# Single-residue replacements in a nanobody designed against a HigA family antidote protein

A binder to this site on the bacterial addiction module antidote protein HigA has two kinds of surface to match. The target's extended N-terminal segment mixes charged side chains with available backbone hydrogen-bonding groups, while the adjacent helices present aromatic and aliphatic residues. Burying the first costs hydration that new polar partners must repay, and covering the second calls for complementary shape. All structures and binding outcomes described here were computed, and none was measured.

Target sequence: MSVDRRPLERRPTPPGRFIQNDILEEHGLTQDQLAQRLRVSRLTINELVNGKRALTAAMALRLSQLTGQSIEYWLNLQQAVDIWDARSASGGEAVKEIEPLTTSSS

Starting nanobody sequence: EVQLVESGGGLVQPGGSLRLSCTASGMTSPLYYMGWYRQAPGNQRELAATIDAVGDTEYADSVKGRFTISRDKNTVYLQMNSLKPEDTAVYYCHLGLYLLGGELINYWGQGTQVTVSS

Predicted starting complex, target first:
Amino acid sequence: MSVDRRPLERRPTPPGRFIQNDILEEHGLTQDQLAQRLRVSRLTINELVNGKRALTAAMALRLSQLTGQSIEYWLNLQQAVDIWDARSASGGEAVKEIEPLTTSSS
Amino acid sequence: EVQLVESGGGLVQPGGSLRLSCTASGMTSPLYYMGWYRQAPGNQRELAATIDAVGDTEYADSVKGRFTISRDKNTVYLQMNSLKPEDTAVYYCHLGLYLLGGELINYWGQGTQVTVSS
Repeated sequence: MSVDRRPLERRPTPPGRFIQNDILEEHGLTQDQLAQRLRVSRLTINELVNGKRALTAAMALRLSQLTGQSIEYWLNLQQAVDIWDARSASGGEAVKEIEPLTTSSS
Repeated sequence: EVQLVESGGGLVQPGGSLRLSCTASGMTSPLYYMGWYRQAPGNQRELAATIDAVGDTEYADSVKGRFTISRDKNTVYLQMNSLKPEDTAVYYCHLGLYLLGGELINYWGQGTQVTVSS
């Protein structure tokens, strides 16, 4: 077995896809039923599943209570997508022009 | 520690079928995808098929319609049908694990020989 590292080449799976696959499909729940269990609106669930809404710490807490996965589990899924999107946007090129502070080595 | 256990492969006649399997363990995150790359003698290693954590698949054009990748938890399978001599290669199980810092760690199996010849 060999191992290498390189920059990400494709967008990581967003948290909405994990909600669709591991919660809705795995447990046979509709979006309405999940919204009721999480005590949020149906629109909130629809937007999460369809990638129109970011997964917040508040939602991570609700999902953690429902699923038993940690709050960090859910937040890390969202963070991976956020980092990808930040690096891939045209703003990522502007970031390379930011000069580092001069005296820290760390 | 991530580990990959490969099985399957062998010698088959043209038009035959083989099934490869690969079981992964030790992942610290669900953010990974698995699949197979293949390498024929004198060629570069190329993608054959991938499947991500939620079951979305991608295939090389050269194997579409003949190969099917599937996943059962941490085990992936490559069903190879209608095999041709040009499918002869070493098939490497691949796991790509996402790091939060924007890097991908690639794990490669030891490889499984597939030979298609009369």

Residues are numbered sequentially along each chain, not by an antibody scheme. In the starting model, the nanobody's CDR3 and the following framework residue ran alongside target residues S2 to L8. CDR1 and CDR2 gathered around target F18, with CDR2 aspartates pairing with target R10 and R17. Each trial made one replacement in the template, meaning the best design up to that point, and was compared with it.

## 1. Y98G

Y98G, in CDR3, left predicted binding essentially unchanged, and the starting design remained the template. The tyrosine had rested against target L8 and P12 and hydrogen-bonded to the backbone of target R10, whereas glycine made no persistent contact. CDR1 contacts also changed: binder Y32 engaged target P12, T13 and F18, while binder L31 left target F18 and L77. The newly engaged tyrosine may have compensated for the missing one.

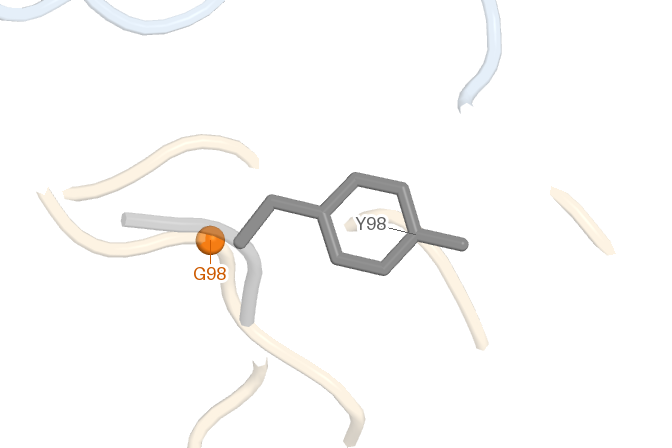
Y98G, with the old binder laid onto the new pose and no target residue near enough to draw; close-ups show the old side chain in gray, the new in orange and target residues in blue. The close-ups each come from a single predicted structure, whose polar contacts are dashed; some don't hold up in repeat predictions, and the text doesn't count them.

## 2. L104V

Predicted affinity was about the same after the CDR3 replacement L104V, which was not retained. Like leucine, valine contacted target L8 and formed a main-chain hydrogen bond with target R6. The shorter branched side chain apparently sufficed, although a few contacts lapsed elsewhere, including the hydrogen bond from binder W108 to target D4.

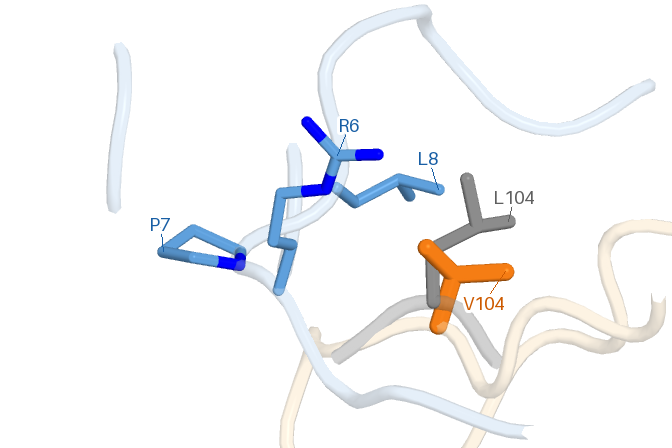
L104V with target R6, P7 and L8.

## 3. L31F

L31F, in CDR1, was predicted to diminish binding and was set aside. Leucine had lain against target F18 and L77; phenylalanine kept L77 but exchanged F18 for Y73. Binder P30 also lost target F18, and CDR3 lost hydrogen bonds to target R6 and R87. The larger, flatter side chain may have fitted this hydrophobic patch less well, disturbing neighbouring loops.

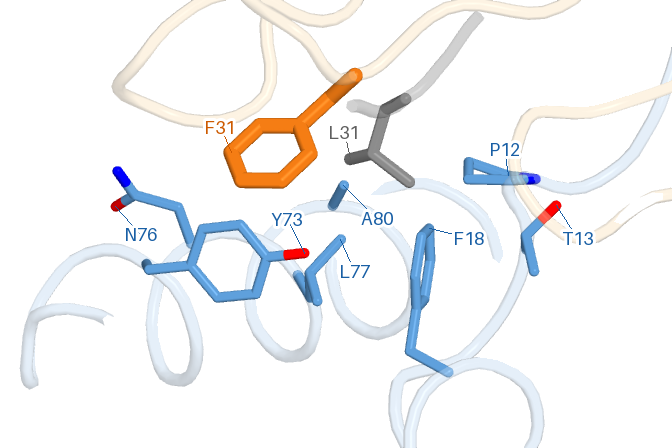
L31F among target residues including F18, Y73 and L77.

## 4. Y98R

The CDR3 variant Y98R underperformed in silico, so the template stood. Arginine touched target A80 but reproduced none of the tyrosine's contacts with target L8, R10 and P12. The nanobody settled in a different position, and binder P30 lost target F18 and Y73. A long cation may be poorly accommodated beside nonpolar residues and an arginine-rich loop, a burden that glycine did not impose.

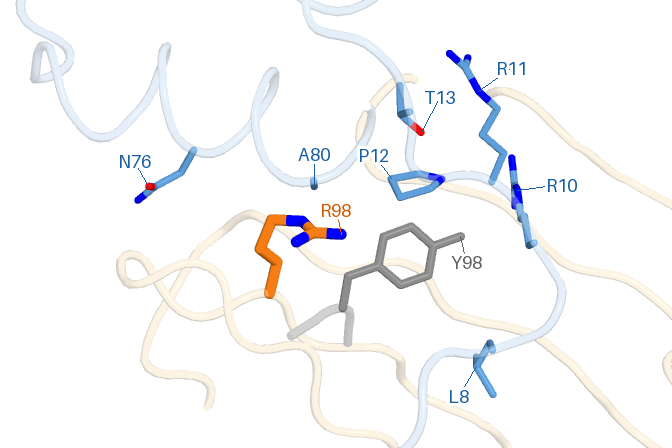
Y98R with surrounding target residues, including L8, R10, P12 and A80.

## 5. G102A

G102A, in CDR3, made no appreciable difference to predicted affinity and was not adopted. Glycine had formed a main-chain hydrogen bond with target L8, while alanine only grazed target P7, L8, I83 and R87. This suggested that a methyl group was tolerated and that this particular hydrogen bond contributed little net stability.

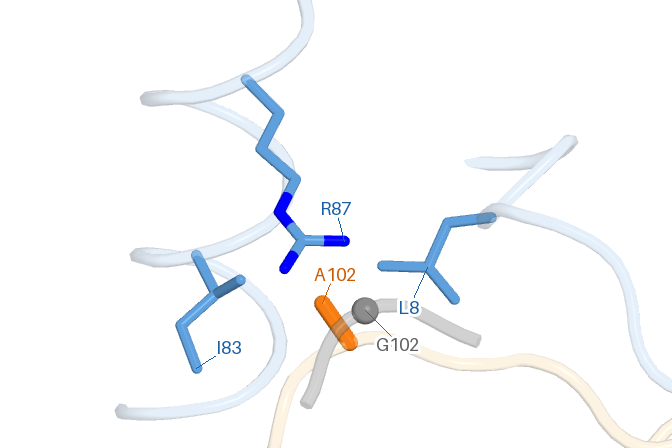
G102A with target L8, I83 and R87.

## 6. L104Q

L104Q, in CDR3, was predicted to boost binding, and this variant became the template. Glutamine preserved leucine's main-chain bond with target R6 and its contact with target L8. It also reached target E9 and hydrogen-bonded to that residue's backbone. Nearby, binder L99 and E103 gained contacts with target R5 and R6, respectively. Glutamine plausibly suited the site because its methylenes could cover L8 while its amide satisfied a backbone group, which neither leucine nor valine could do.

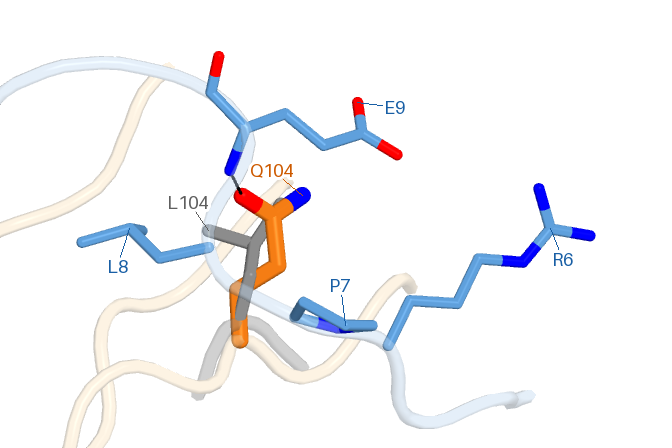
L104Q beside target R6, P7, L8 and E9.

## 7. I105E

Predicted affinity was lower with the CDR3 replacement I105E, which was discarded. In this template, isoleucine made only marginal contact with target V3, D4 and R5. Glutamate lay against V3 and R5 and formed a salt bridge with the latter, so the contacts alone did not explain the decline. The cost of desolvating a carboxylate near target D4 and binder E103 may have outweighed the ion pair.

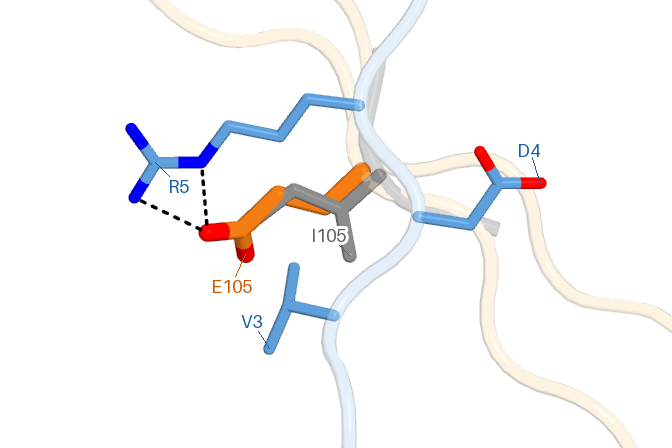
I105E with target V3, D4 and R5.

## 8. A53S

A53S, in CDR2, outperformed the template in silico and was carried forward together with L104Q. Alanine and serine both sat at the fringe of target F18 and N21, and the only other change noted was that binder E103 lost contact with target R6. The contacts offered no explanation for the gain. A hydroxyl might favor the loop's conformation or hydration, but this remained conjecture.

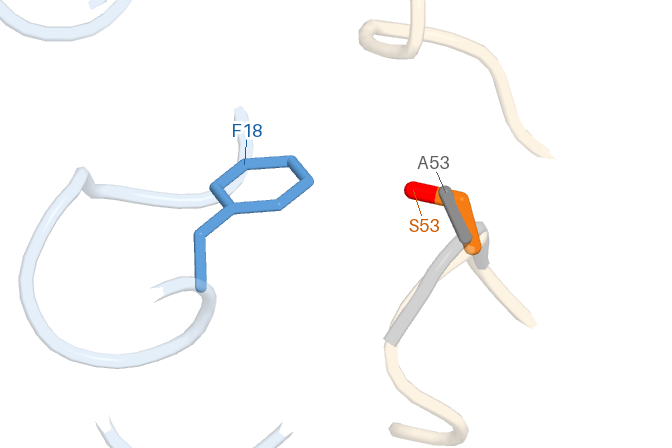
A53S next to target F18.

## 9. E103F

With E103F, in CDR3, predicted binding was effectively unchanged, and the template was kept. Glutamate had formed a salt bridge with target R5; phenylalanine instead lay against target R5 and R6. Binder G102 and N106 lost hydrogen bonds to target L8 and D4, respectively. Aromatic contact with the arginines may have offset these losses, suggesting that a negative charge was not essential here.

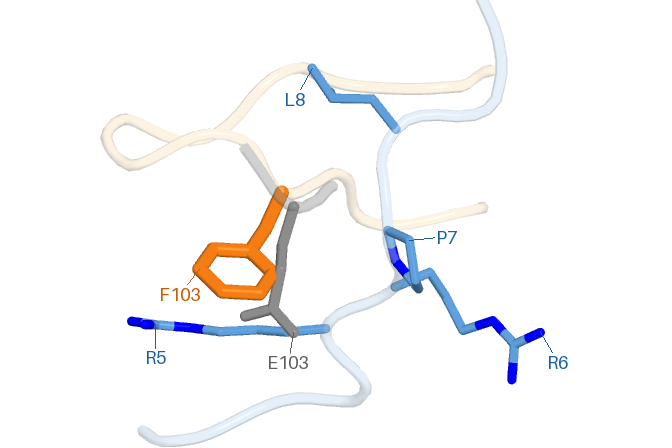
E103F alongside target R5, R6, P7 and L8.

## 10. P30G

Predicted affinity decreased with the CDR1 replacement P30G, and proline was retained. Its ring had rested against target F18 and Y73, whereas glycine held no lasting contact. Binder D52 gained a salt bridge with target R10, but binder Y33 and W108 lost hydrogen bonds to target E9 and D4. Removing the side chain probably left the aromatic patch less well covered and may also have loosened the loop.

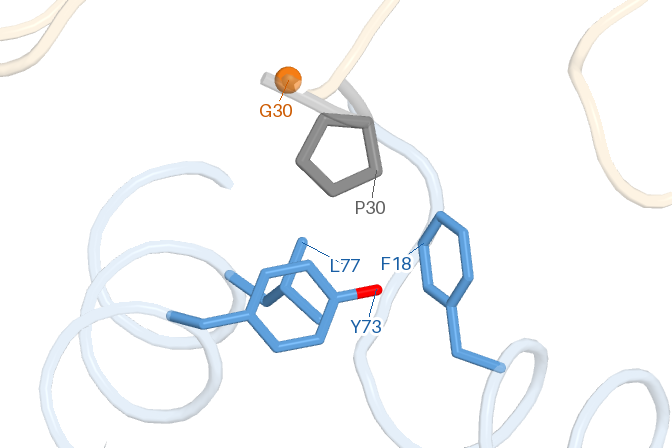
P30G with target F18, Y73 and L77.

## 11. G101S

G101S, in CDR3, performed about as well as the template in silico and was not taken further. Serine kept glycine's hydrogen bond from the binder backbone to target R87, and neighbouring binder L100 gained contact with target A80. The hydroxyl found no partner on the target, consistent with a position that tolerated a side chain but drew little from this one.

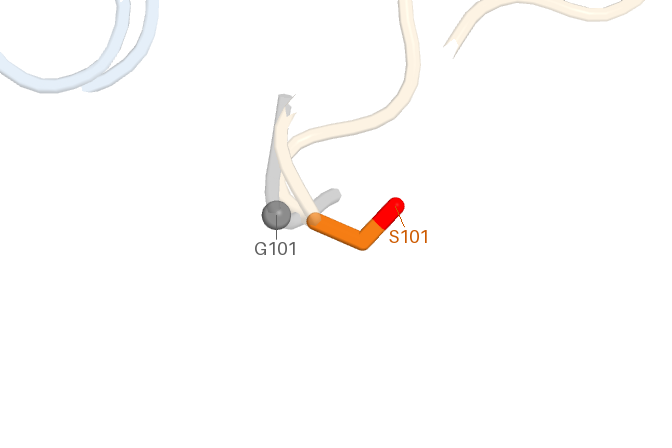
G101S, with no target residue close enough to be drawn.

## 12. D52L

D52L, in CDR2, was predicted to diminish binding sharply and was rejected. Aspartate had hydrogen-bonded to target T13 in this template and had paired with target R10 in the starting design. Leucine merely brushed both. New contacts from binder L100 and I105 to target A80 and R5 did not compensate. A nonpolar side chain probably left the threonine hydroxyl and the nearby arginine without a suitable partner.

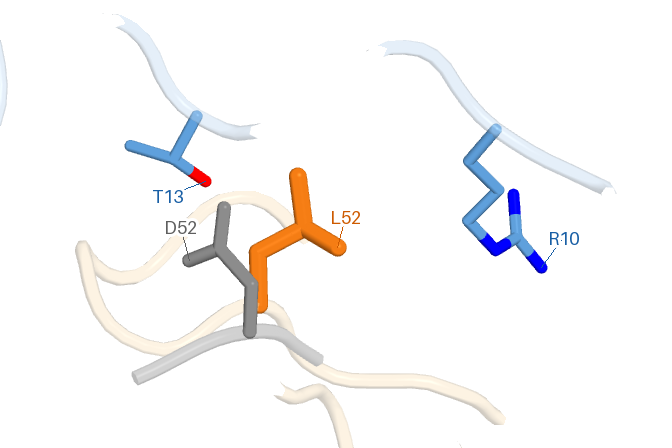
D52L with target R10 and T13.

## 13. Q104P

The CDR3 replacement Q104P had little effect on predicted affinity, and glutamine stayed in the template. Proline lay against target P7 and L8 but lost glutamine's hydrogen bonds to the backbone of target R6 and E9. Meanwhile, binder Y33 gained contact with target L8 and moved its hydrogen bond from the side chain of target E9 to its backbone. Y33 may thus have taken over part of glutamine's role, with proline's rigidity perhaps also helping.

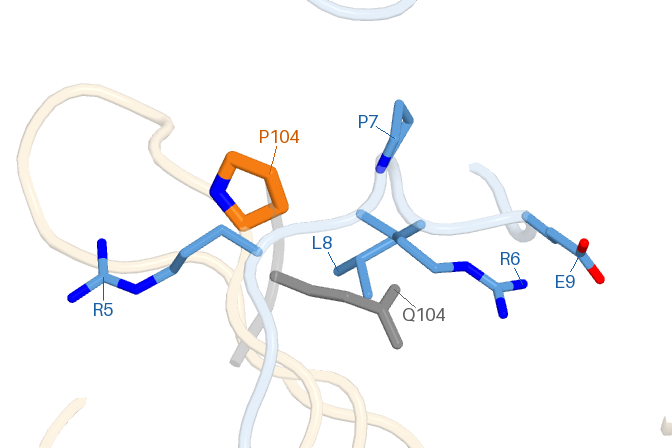
Q104P beside the target segment from R5 to E9.

## 14. N106H

Predicted binding was reduced by N106H, in CDR3, and the template was unaltered. Asparagine had lain against target D4, hydrogen-bonding to it through both main chain and side chain. Histidine lost these interactions and only skimmed target R6 and P7, while binder Y98 and G102 lost their contacts with target L8. The bulkier ring may have disrupted the close pairing of CDR3 with the target's N-terminal segment.

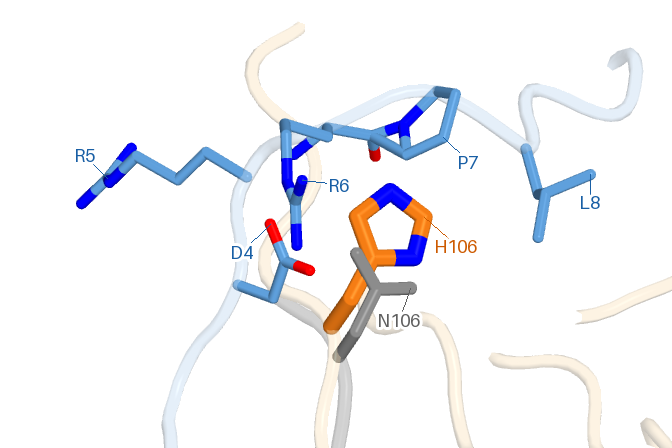
N106H beside the target segment from D4 to L8.

## 15. Y98L

Y98L, in CDR3, underperformed by a wide margin in silico and was dropped. In this template, tyrosine contacted target L8, P12 and A80; leucine kept only A80. Binder P30 also lost target F18, and binder G101 lost its bond to target R87. Hydrophobicity alone was apparently insufficient. Since glycine had been tolerated in an earlier template, leucine and arginine may each have failed to mimic the ring while also obstructing the compensation by binder Y32.

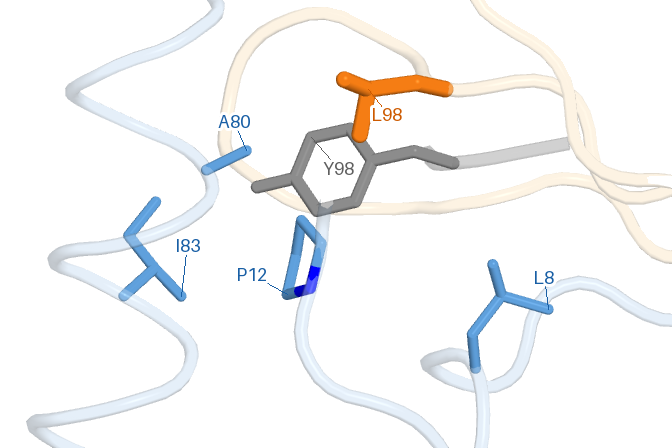
Y98L with target L8, P12, A80 and I83.

## 16. V54A

Predicted affinity was much lower with V54A, in CDR2, so valine was kept. It had nestled among target T13, R17, F18 and N21, whereas alanine offered only a hydrogen bond from its backbone to N21. A salt bridge gained between binder D52 and target R10 did not rescue the variant. Valine's branched side chain probably filled a small hollow that alanine left underoccupied.

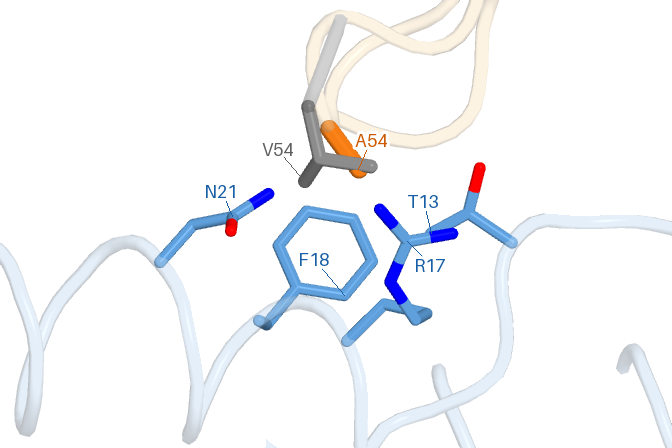
V54A with target T13, R17, F18 and N21.

## 17. G101L

G101L, in CDR3, increased predicted affinity and joined A53S and L104Q in the template. The backbone at this position exchanged its hydrogen bond to target R87 for one to target Q79. Binder Y33 gained contacts with target L8 and the E9 backbone, and framework Y37 reached E9, while binder G102 and Q104 lost main-chain bonds with target L8 and R6. The leucine side chain itself made no clear contact, so it may have acted indirectly, favoring a loop arrangement that glycine and serine did not.

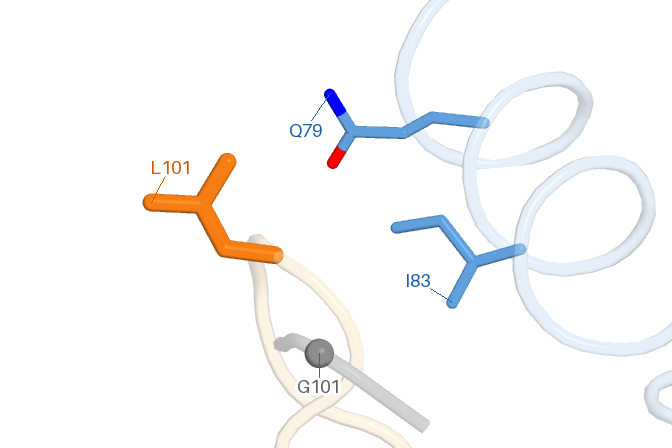
G101L near target Q79 and I83.

## 18. N106L

Predicted binding was greatly reduced by the CDR3 replacement N106L, which was not retained. Leucine kept the main-chain bond with target D4 and contacted target D4 and L8, but could not make asparagine's side-chain hydrogen bonds to D4 and the backbone of target R6. Binder W108 also lost its contact with target S2 and its hydrogen bond to target D4. Taken with the histidine result, this suggested that both the compactness and the polarity of the amide mattered.

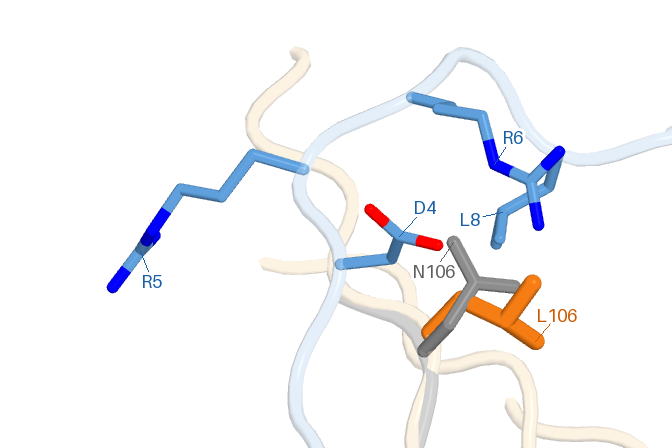
N106L with target D4, R5, R6 and L8.

## 19. P30K

P30K, in CDR1, left predicted affinity roughly level, and the template stood. Proline had contacted target F18 and Y73; lysine kept F18, gave up Y73 and formed a salt bridge with target D22. Unlike glycine, lysine had methylenes to cover F18, and its ion pair may have balanced the lost aromatic contact.

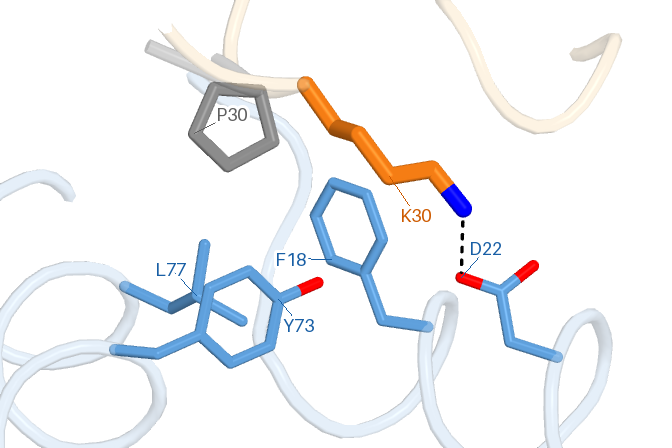
P30K with target F18, D22, Y73 and L77.

## The resulting design

The best design was the template established in trial 17, carrying A53S, G101L and L104Q. Its predicted affinity was far higher than that of the starting nanobody, and its interface was modelled with confidence. In this model, binder Q104 hydrogen-bonded to the backbone of target L8 rather than E9, and binder G102 supplied the backbone bond to target R87.

Final nanobody sequence: EVQLVESGGGLVQPGGSLRLSCTASGMTSPLYYMGWYRQAPGNQRELAATIDSVGDTEYADSVKGRFTISRDKNTVYLQMNSLKPEDTAVYYCHLGLYLLLGEQINYWGQGTQVTVSS

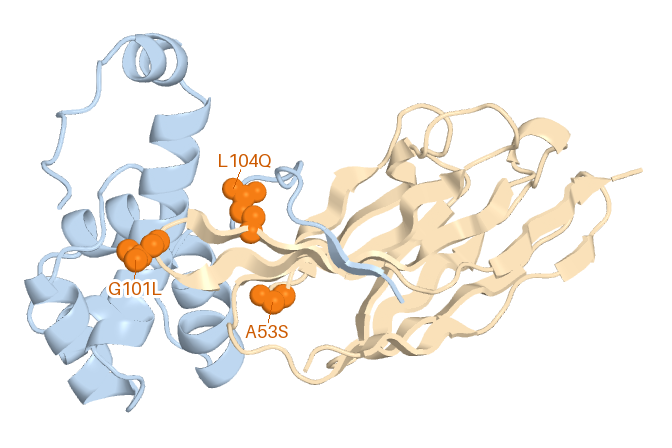
The final complex, with the target in pale blue, the nanobody in pale orange and side chains differing from the start as orange spheres.

## What the predictions favored at this site

Along the target's N-terminal segment, the predictions favored compact or flexible amides able to bond with polar groups. Binder N106, facing target D4 and R6, tolerated neither histidine nor leucine. At binder position 104, beside target L8 and E9, glutamine improved on leucine, and proline performed similarly to glutamine. Adding an acid at position 105 was unfavorable despite a salt bridge with target R5, and the acid at 103 could give way to an aromatic ring.

Around target F18, the predictions favored well-fitted nonpolar surface: valine at binder position 54, leucine rather than phenylalanine at 31, and proline or lysine at 30. Trimming position 54 or 30 reduced predicted binding. Between these two regions, binder position 52 was best served by aspartate facing target R10 and T13, and position 98 by tyrosine against target L8 and P12, although glycine was tolerated there. Leucine was strongly disfavored at both, and arginine was disfavored at 98.

Serine at binder position 53 and leucine at 101 were also favored, though neither made a clear side-chain contact. Overall, the predictions favored keeping D52, V54, Y98 and N106 in the binder, and avoiding nonpolar groups at its hydrogen-bonding positions, lost coverage of target F18 and charges added merely to form an ion pair.